User: How can an antibody grip a surface where charged side chains surround small hydrophobic patches? The target is a Lachnospiraceae acyltransferase, possibly just one domain of it.

Target: MTTGPCYIKIIENAKCRIGDKVFMNHNCSITCAKEITIGGNCNLANNIVIVDHDHNIGDTGVVAGLNSKLIYIGNNVWIGANVTILKGVIIGDDAIVAAGAVVRQDIPNCEIWGGVPARKICKLGERYVN

Starting antibody Fv: VH: EVQLQESGPSLVKPSQTLSLTCSVTGDSISDDSWSWIRKFPGNKLEYMGYIDYNGNTYYHPSLKSRISITRDTSKNQHYLQLSSVTTEDTATYYCANGNMSYWGEGTLVTVSA VL: DIVLTQSPATLSVTPGDSVSLSCRASQSIRNSLHWYQQKSHESPRLLIKYAKFLASGIPSRFSGSGSGTDFTLSINSVETEDFGMYFCQQSESLPYTFGGGTKLEIK

Co-folded model of the target and the binder:
Amino acid sequence: MTTGPCYIKIIENAKCRIGDKVFMNHNCSITCAKEITIGGNCNLANNIVIVDHDHNIGDTGVVAGLNSKLIYIGNNVWIGANVTILKGVIIGDDAIVAAGAVVRQDIPNCEIWGGVPARKICKLGERYVN
Amino acid sequence: EVQLQESGPSLVKPSQTLSLTCSVTGDSISDDSWSWIRKFPGNKLEYMGYIDYNGNTYYHPSLKSRISITRDTSKNQHYLQLSSVTTEDTATYYCANGNMSYWGEGTLVTVSA
Amino acid sequence: DIVLTQSPATLSVTPGDSVSLSCRASQSIRNSLHWYQQKSHESPRLLIKYAKFLASGIPSRFSGSGSGTDFTLSINSVETEDFGMYFCQQSESLPYTFGGGTKLEIK
Repeated sequence: MTTGPCYIKIIENAKCRIGDKVFMNHNCSITCAKEITIGGNCNLANNIVIVDHDHNIGDTGVVAGLNSKLIYIGNNVWIGANVTILKGVIIGDDAIVAAGAVVRQDIPNCEIWGGVPARKICKLGERYVN
Repeated sequence: EVQLQESGPSLVKPSQTLSLTCSVTGDSISDDSWSWIRKFPGNKLEYMGYIDYNGNTYYHPSLKSRISITRDTSKNQHYLQLSSVTTEDTATYYCANGNMSYWGEGTLVTVSA
Repeated sequence: DIVLTQSPATLSVTPGDSVSLSCRASQSIRNSLHWYQQKSHESPRLLIKYAKFLASGIPSRFSGSGSGTDFTLSINSVETEDFGMYFCQQSESLPYTFGGGTKLEIK
């Protein structure tokens, strides 16, 4: 389900799978060069970018070729507005990604991450441990 | 590419403080958590603790009275101190990033009189 | 603390054999189980993350499976470079813990 235009581009033989009961707000962009999986019951806010590749950088700038690594997003994940998810990232079940984050590392189950680059804010149920 | 390198003395006397440095290149230590792990003779691995990107620490309960993990973001280094060492602290010490996907080369520390 | 029990302690095989290594957790760790390889005089190398996902640069002959308490690392057609120690590690709860290891050695 989506509330407005979303862009999904699948390059060559790449695979993109979106599970049941996924909500996507408007202007989400998924560009898949290898493999992107989104589990069920996920909520994606507006302007989310999911990209499983980047370009190589040489001495004169961007050079030919893609470096692709799969992205896997588990079940019951909440992704805030303007989040970017980069290649090779595994997001566990029940995770929350705060708005504006750039995710370059795996996010464990039941954790809240945010920032640029995204970092752990807390684990659900452990918020006031100190 | 992220690279980690441990440095410090290889021999420490009992009751002294073991002090190690982890130098990080290819990433800012402000952007991740940083862990220390040790491997005892006999291949037993023990997670010792971490320092996160805000400077908050976690220590293994069995080490909590003796361990300190600190950092210097201007030098892109983090540090392990283990006080009151005994021969049972003889191990290879590794630094790693928070999710332990990148490891240093390790440094053997022997505690001997 | 969550105890990880690896079996067998030693596995003797001929290159070309396919093998499975076991890791059992004392309580559910969901999918928060990772596999490391450590050869003599080297640091641990991440092979599998979150039970089943290959780490960067790891050959496809390695695979992982399991969830909850029972996990398996499989090597399809062992190569001479694969001999060494294998450790499982859990990240579900602190302190993170490692299994005792399985030594994969040439028969």

Reply: It has to cover those patches while accommodating the charges. Every structure and binding outcome here is computed by a predictive model rather than measured. HC and LC mark the antibody's heavy and light chains, each numbered sequentially; residues without a chain label are the target's.

The starting HC loops meet R104, Q105, P117, R119 and K120. The LC covers L70, Y72 and I90, with polar contacts that include D106 and N109.

User: What happens with HC D31->W + LC S32->Q?

Reply: The predicted effect is strongly negative. HC D31 rests against P117 and LC S32 grazes N109, but the variant has no reliable binding position. Both side chains grow, so crowding is plausible, though neither can be singled out.

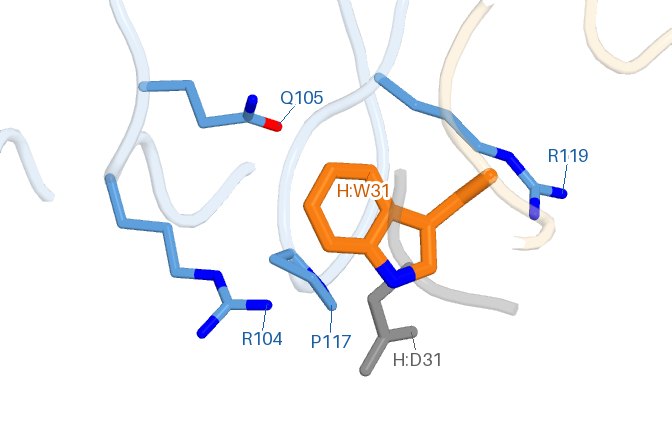
HC D31->W near R104, Q105, P117 and R119, with the old side chain gray, the new one orange and target residues blue. Here and below, any dashes link polar atoms that lie close in one sampled model; the description keeps to bonds found in a majority of the models.

User: And HC Y53->D + LC F53->W?

Reply: This is expected to hurt badly. HC Y53 lies against R119 and hydrogen-bonds to the K120 backbone, while LC F53 covers L70, Y72 and I90. With both rings changed, the model cannot place the antibody confidently.

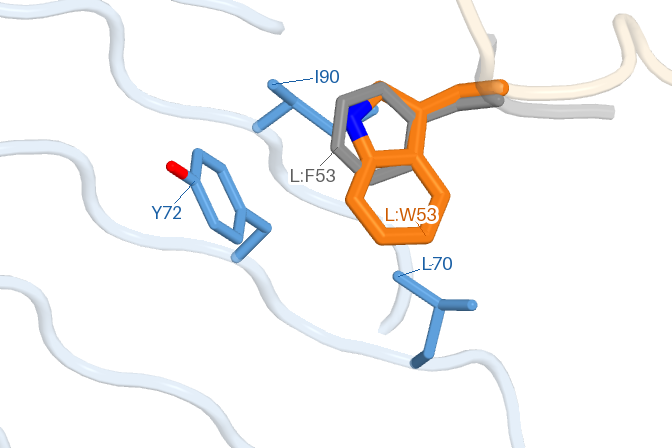
LC F53->W beside L70, Y72 and I90.

User: What about LC R30->E alone?

Reply: Its predicted effect is sharply negative. The CDR-L1 arginine leans on N109, and with glutamate no dependable complex emerges. The reversed charge may be repelled by nearby D94.

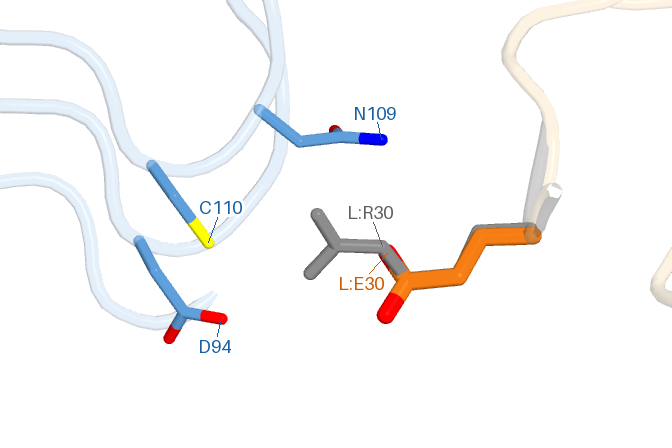
LC R30->E laid onto the earlier design's pose, near D94, N109 and C110.

User: How does HC S30->V + LC Y50->N fare?

Reply: It is expected to hurt. HC position 30 loses its backbone hydrogen bond to R119, and LC N50 keeps the tyrosine's contact with I90 but not D106. The antibody shifts, gaining a salt bridge from HC D31 to R119 while losing polar links to R104, Q105 and G88.

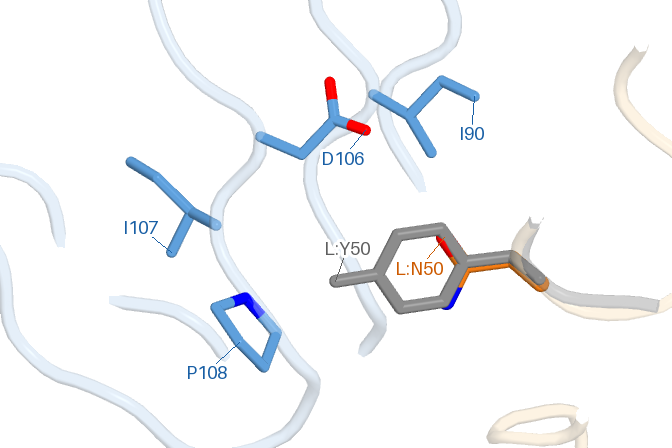
LC Y50->N near I90, D106 and P108.

User: What does HC N56->R do?

Reply: The predicted effect is positive, making this the current lead. The CDR-H2 asparagine has no stable contact, whereas arginine brushes K120 and I121, and HC D31 gains a salt bridge to R119. Extra reach may help, though such light contact explains little.

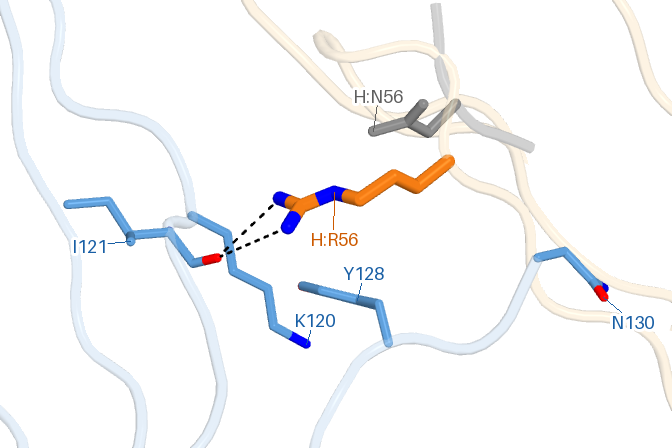
HC N56->R near K120 and I121.

User: On that background, how about LC F53->H?

Reply: It is expected to hurt. Histidine still meets Y72 and I90 but loses L70, although LC Y50 picks up P108. A smaller, more polar ring probably covers this hydrophobic patch less well.

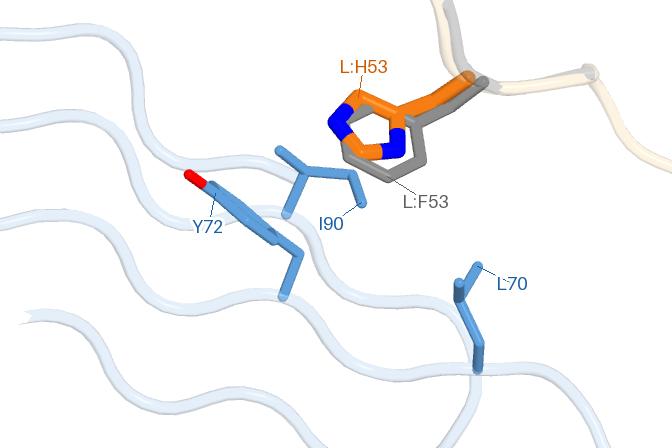
LC F53->H against L70, Y72 and I90.

User: Take HC D27->F + LC R30->Y.

Reply: Here the predicted effect is heavily negative. In the current lead, HC D27 forms a salt bridge with R104, and LC R30 forms one with D94. The uncharged rings sacrifice both and only skim R104 and N109. HC D31 also leaves P117.

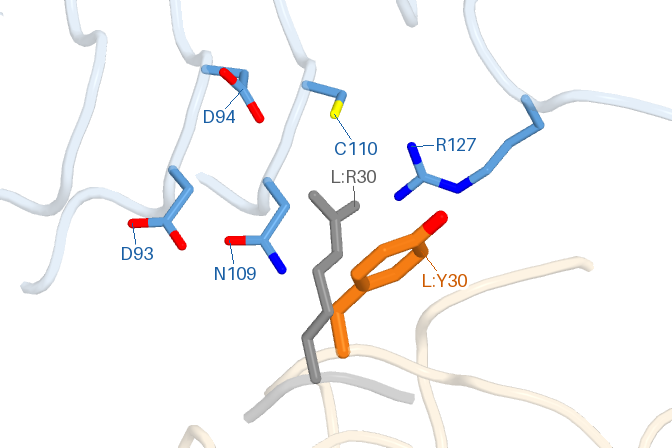
LC R30->Y near D94, N109 and C110.

User: What comes of HC D32->V + HC Y50->R?

Reply: The pair is expected to hurt considerably. Valine trades the hydrogen bond to Q105 for packing against R119, and arginine puts a positive charge beside K120, which the tyrosine merely grazes. HC S30 switches from R119 to Q105, and HC D31 loses P117 and R119. Either replacement could be responsible.

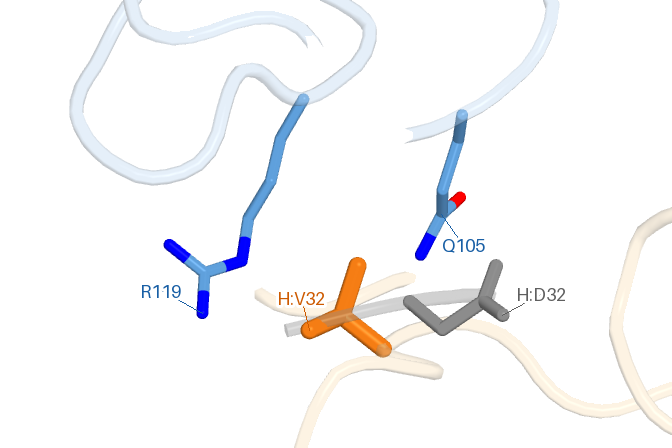
HC D32->V near Q105 and R119.

User: And HC Y59->R + LC S56->R?

Reply: The predicted effect is neutral, so the current lead stays. HC position 59 has no lasting contact either way, and LC position 56 only brushes K69 with either side chain. Both appear peripheral.

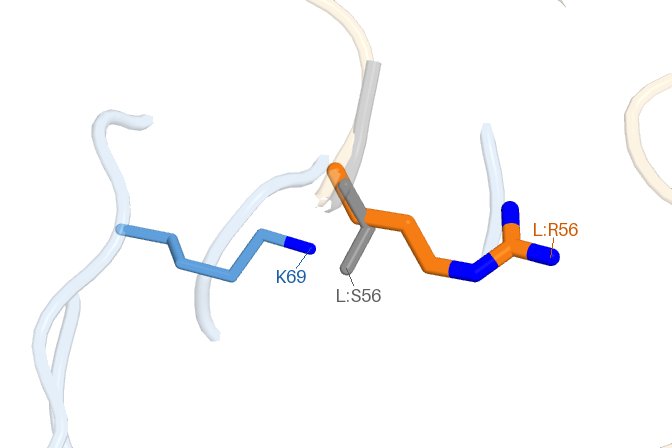
LC S56->R near K69.

User: How about HC S30->E + LC F53->L?

Reply: A large negative effect is predicted. The current lead bonds to R119 through the HC S30 backbone and covers the hydrophobic patch with LC F53; the variant yields no trustworthy arrangement. Leucine may fit the patch poorly, but glutamate could equally be the cause.

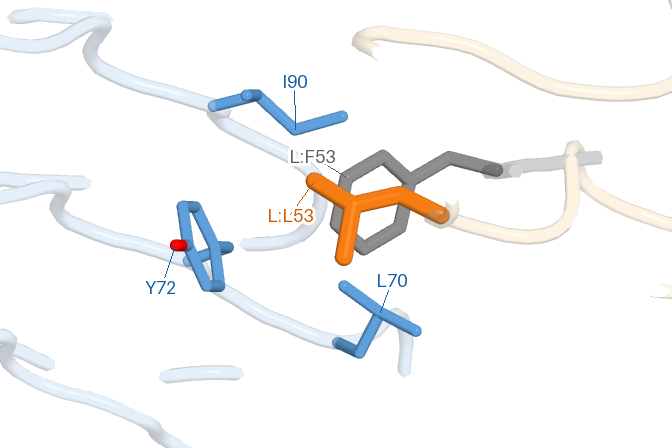
LC F53->L beside L70, Y72 and I90.

User: What does LC Y50->K give?

Reply: It is expected to hurt severely. Lysine retains I90 and adds a hydrogen bond to N109, but loses the packing against D106. Asparagine loses that contact too, suggesting that the broad ring matters for spanning I90 and D106.

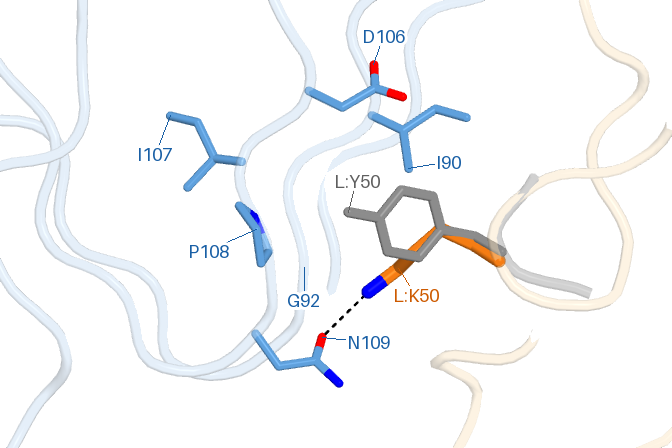
LC Y50->K among I90, D106 and N109.

User: And HC D32->R?

Reply: The predicted effect is strongly negative. The hydrogen bond to Q105 disappears, arginine finds no steady partner, and the bridge from HC D27 to R104 breaks. A long cation probably sits poorly near R104.

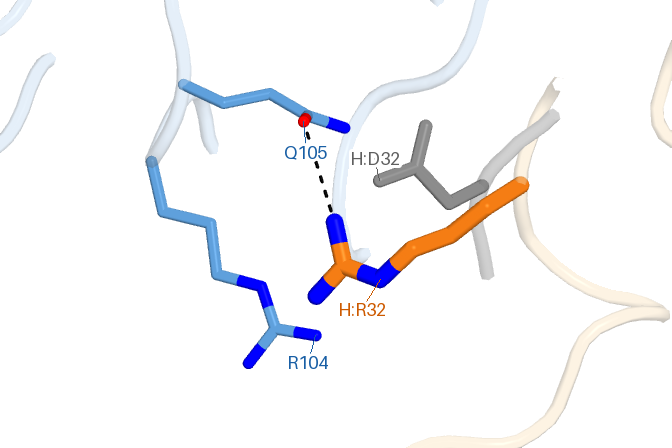
HC D32->R near R104 and Q105.

User: What happens with HC D31->Y?

Reply: This is expected to help, and it joins HC R56 in the current lead. Tyrosine gives up the salt bridge to R119 but stays against P117. Aromatic faces pack well on proline, which may outweigh an exposed ion pair. The earlier tryptophan may be too bulky, or its accompanying replacement may account for that loss.

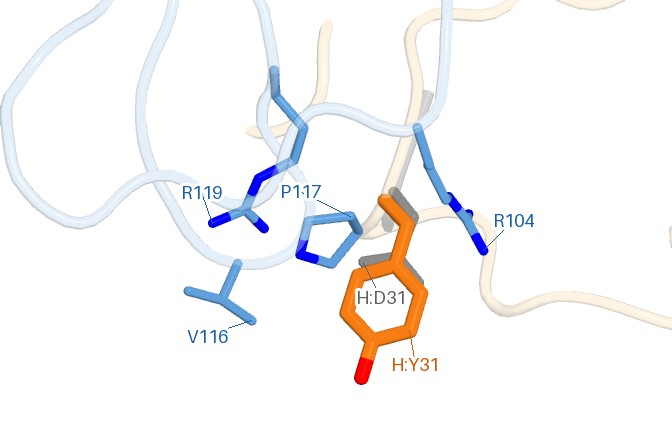
HC D31->Y near V116, P117 and R119.

User: Then HC Y31->F?

Reply: Predicted binding is essentially unchanged, and tyrosine stays. Both rings rest on P117, so the hydroxyl seems dispensable.

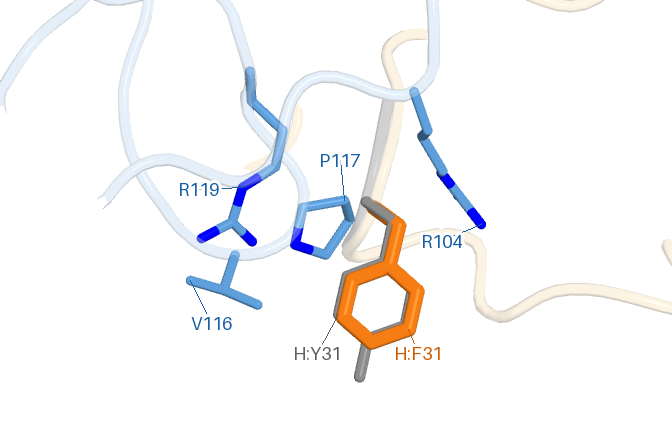
HC Y31->F near V116, P117 and R119.

User: What about LC R30->P?

Reply: That is expected to hurt a great deal. Proline loses both D94 and N109. Hydrogen bonds from LC S32 to N109 and from HC R56 to the I121 backbone also vanish, though HC D32 regains Q105. As with glutamate and tyrosine, arginine's combination of reach and positive charge is missing, which may be the common cause.

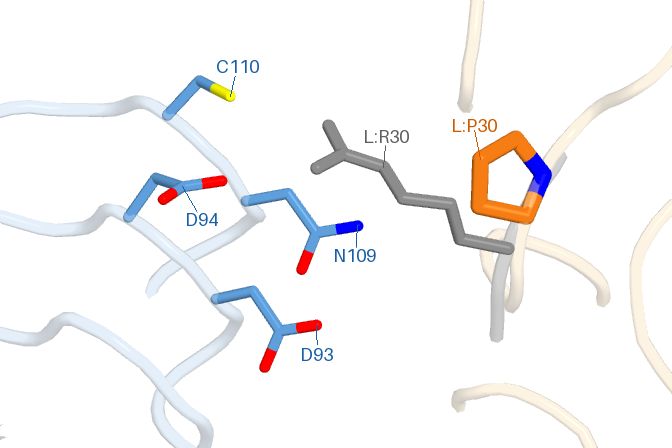
LC R30->P near D94 and N109.

User: And HC R56->A?

Reply: The predicted effect is negative. In the current lead, arginine hydrogen-bonds to the I121 backbone, while alanine, like the original asparagine, makes no steady contact. That supports a role for reach. The LC also loses its bridge to D94 and one hydrogen bond to N109, and LC R30 ends up near the similarly charged K123.

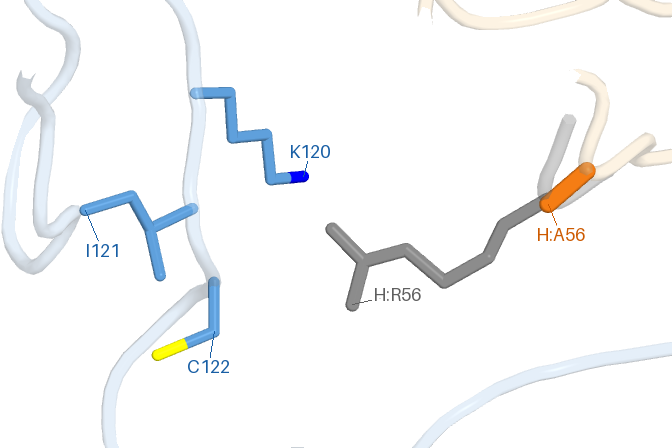
HC R56->A near K120, I121 and C122.

User: How does HC Y53->H + HC N99->Q turn out?

Reply: Together they are expected to help, and both enter the current lead. Histidine keeps the packing on R119 but drops the hydrogen bond to K120. In CDR-H3, where asparagine only grazes Q105, the longer glutamine hydrogen-bonds to the D106 backbone. HC D32 recovers Q105, while LC R30 loses D94 and LC S32 loses N109. The new backbone bond is a plausible benefit, but neither replacement is tested alone.

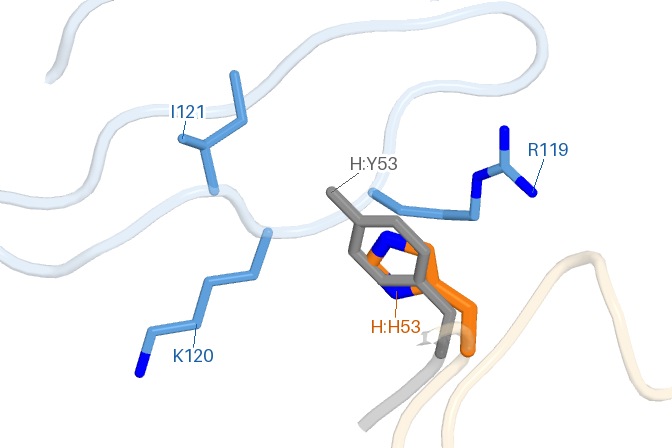
HC Y53->H near R119, K120 and I121.

User: Which design comes out best overall?

Reply: The one carrying HC D31->Y + HC Y53->H + HC N56->R + HC N99->Q, with the LC unchanged. Its predicted binding is far better than the starting antibody's, and its interface is modelled with confidence.

Final design: VH: EVQLQESGPSLVKPSQTLSLTCSVTGDSISYDSWSWIRKFPGNKLEYMGYIDHNGRTYYHPSLKSRISITRDTSKNQHYLQLSSVTTEDTATYYCANGQMSYWGEGTLVTVSA VL: DIVLTQSPATLSVTPGDSVSLSCRASQSIRNSLHWYQQKSHESPRLLIKYAKFLASGIPSRFSGSGSGTDFTLSINSVETEDFGMYFCQQSESLPYTFGGGTKLEIK

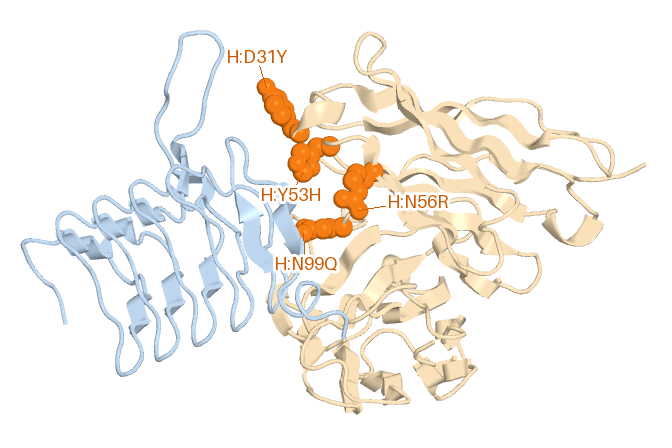
The final complex, with the target pale blue, the antibody pale orange and side chains that differ from the start as orange spheres.

User: So what does this target want from a binder?

Reply: The predictions favor aromatic rings on its hydrophobic spots: LC F53 over L70, Y72 and I90, LC Y50 across I90 and D106, and tyrosine or phenylalanine at HC position 31 against P117.

Around these, they favor matched polar partners: HC D27 for R104, HC D32 for Q105, and LC R30 beside N109, even though its bridge to D94 comes and goes. LC K49 pairs with D106 throughout the starting and final models, but is never varied. Arginine is preferred at HC position 56, although its contact with I121 is not steady in the final model. HC H53 against R119 and HC Q99 at the D106 backbone are supported as a pair.

They argue against swapping the LC rings for smaller or charged side chains, removing arginine from LC position 30, or placing it at HC position 32.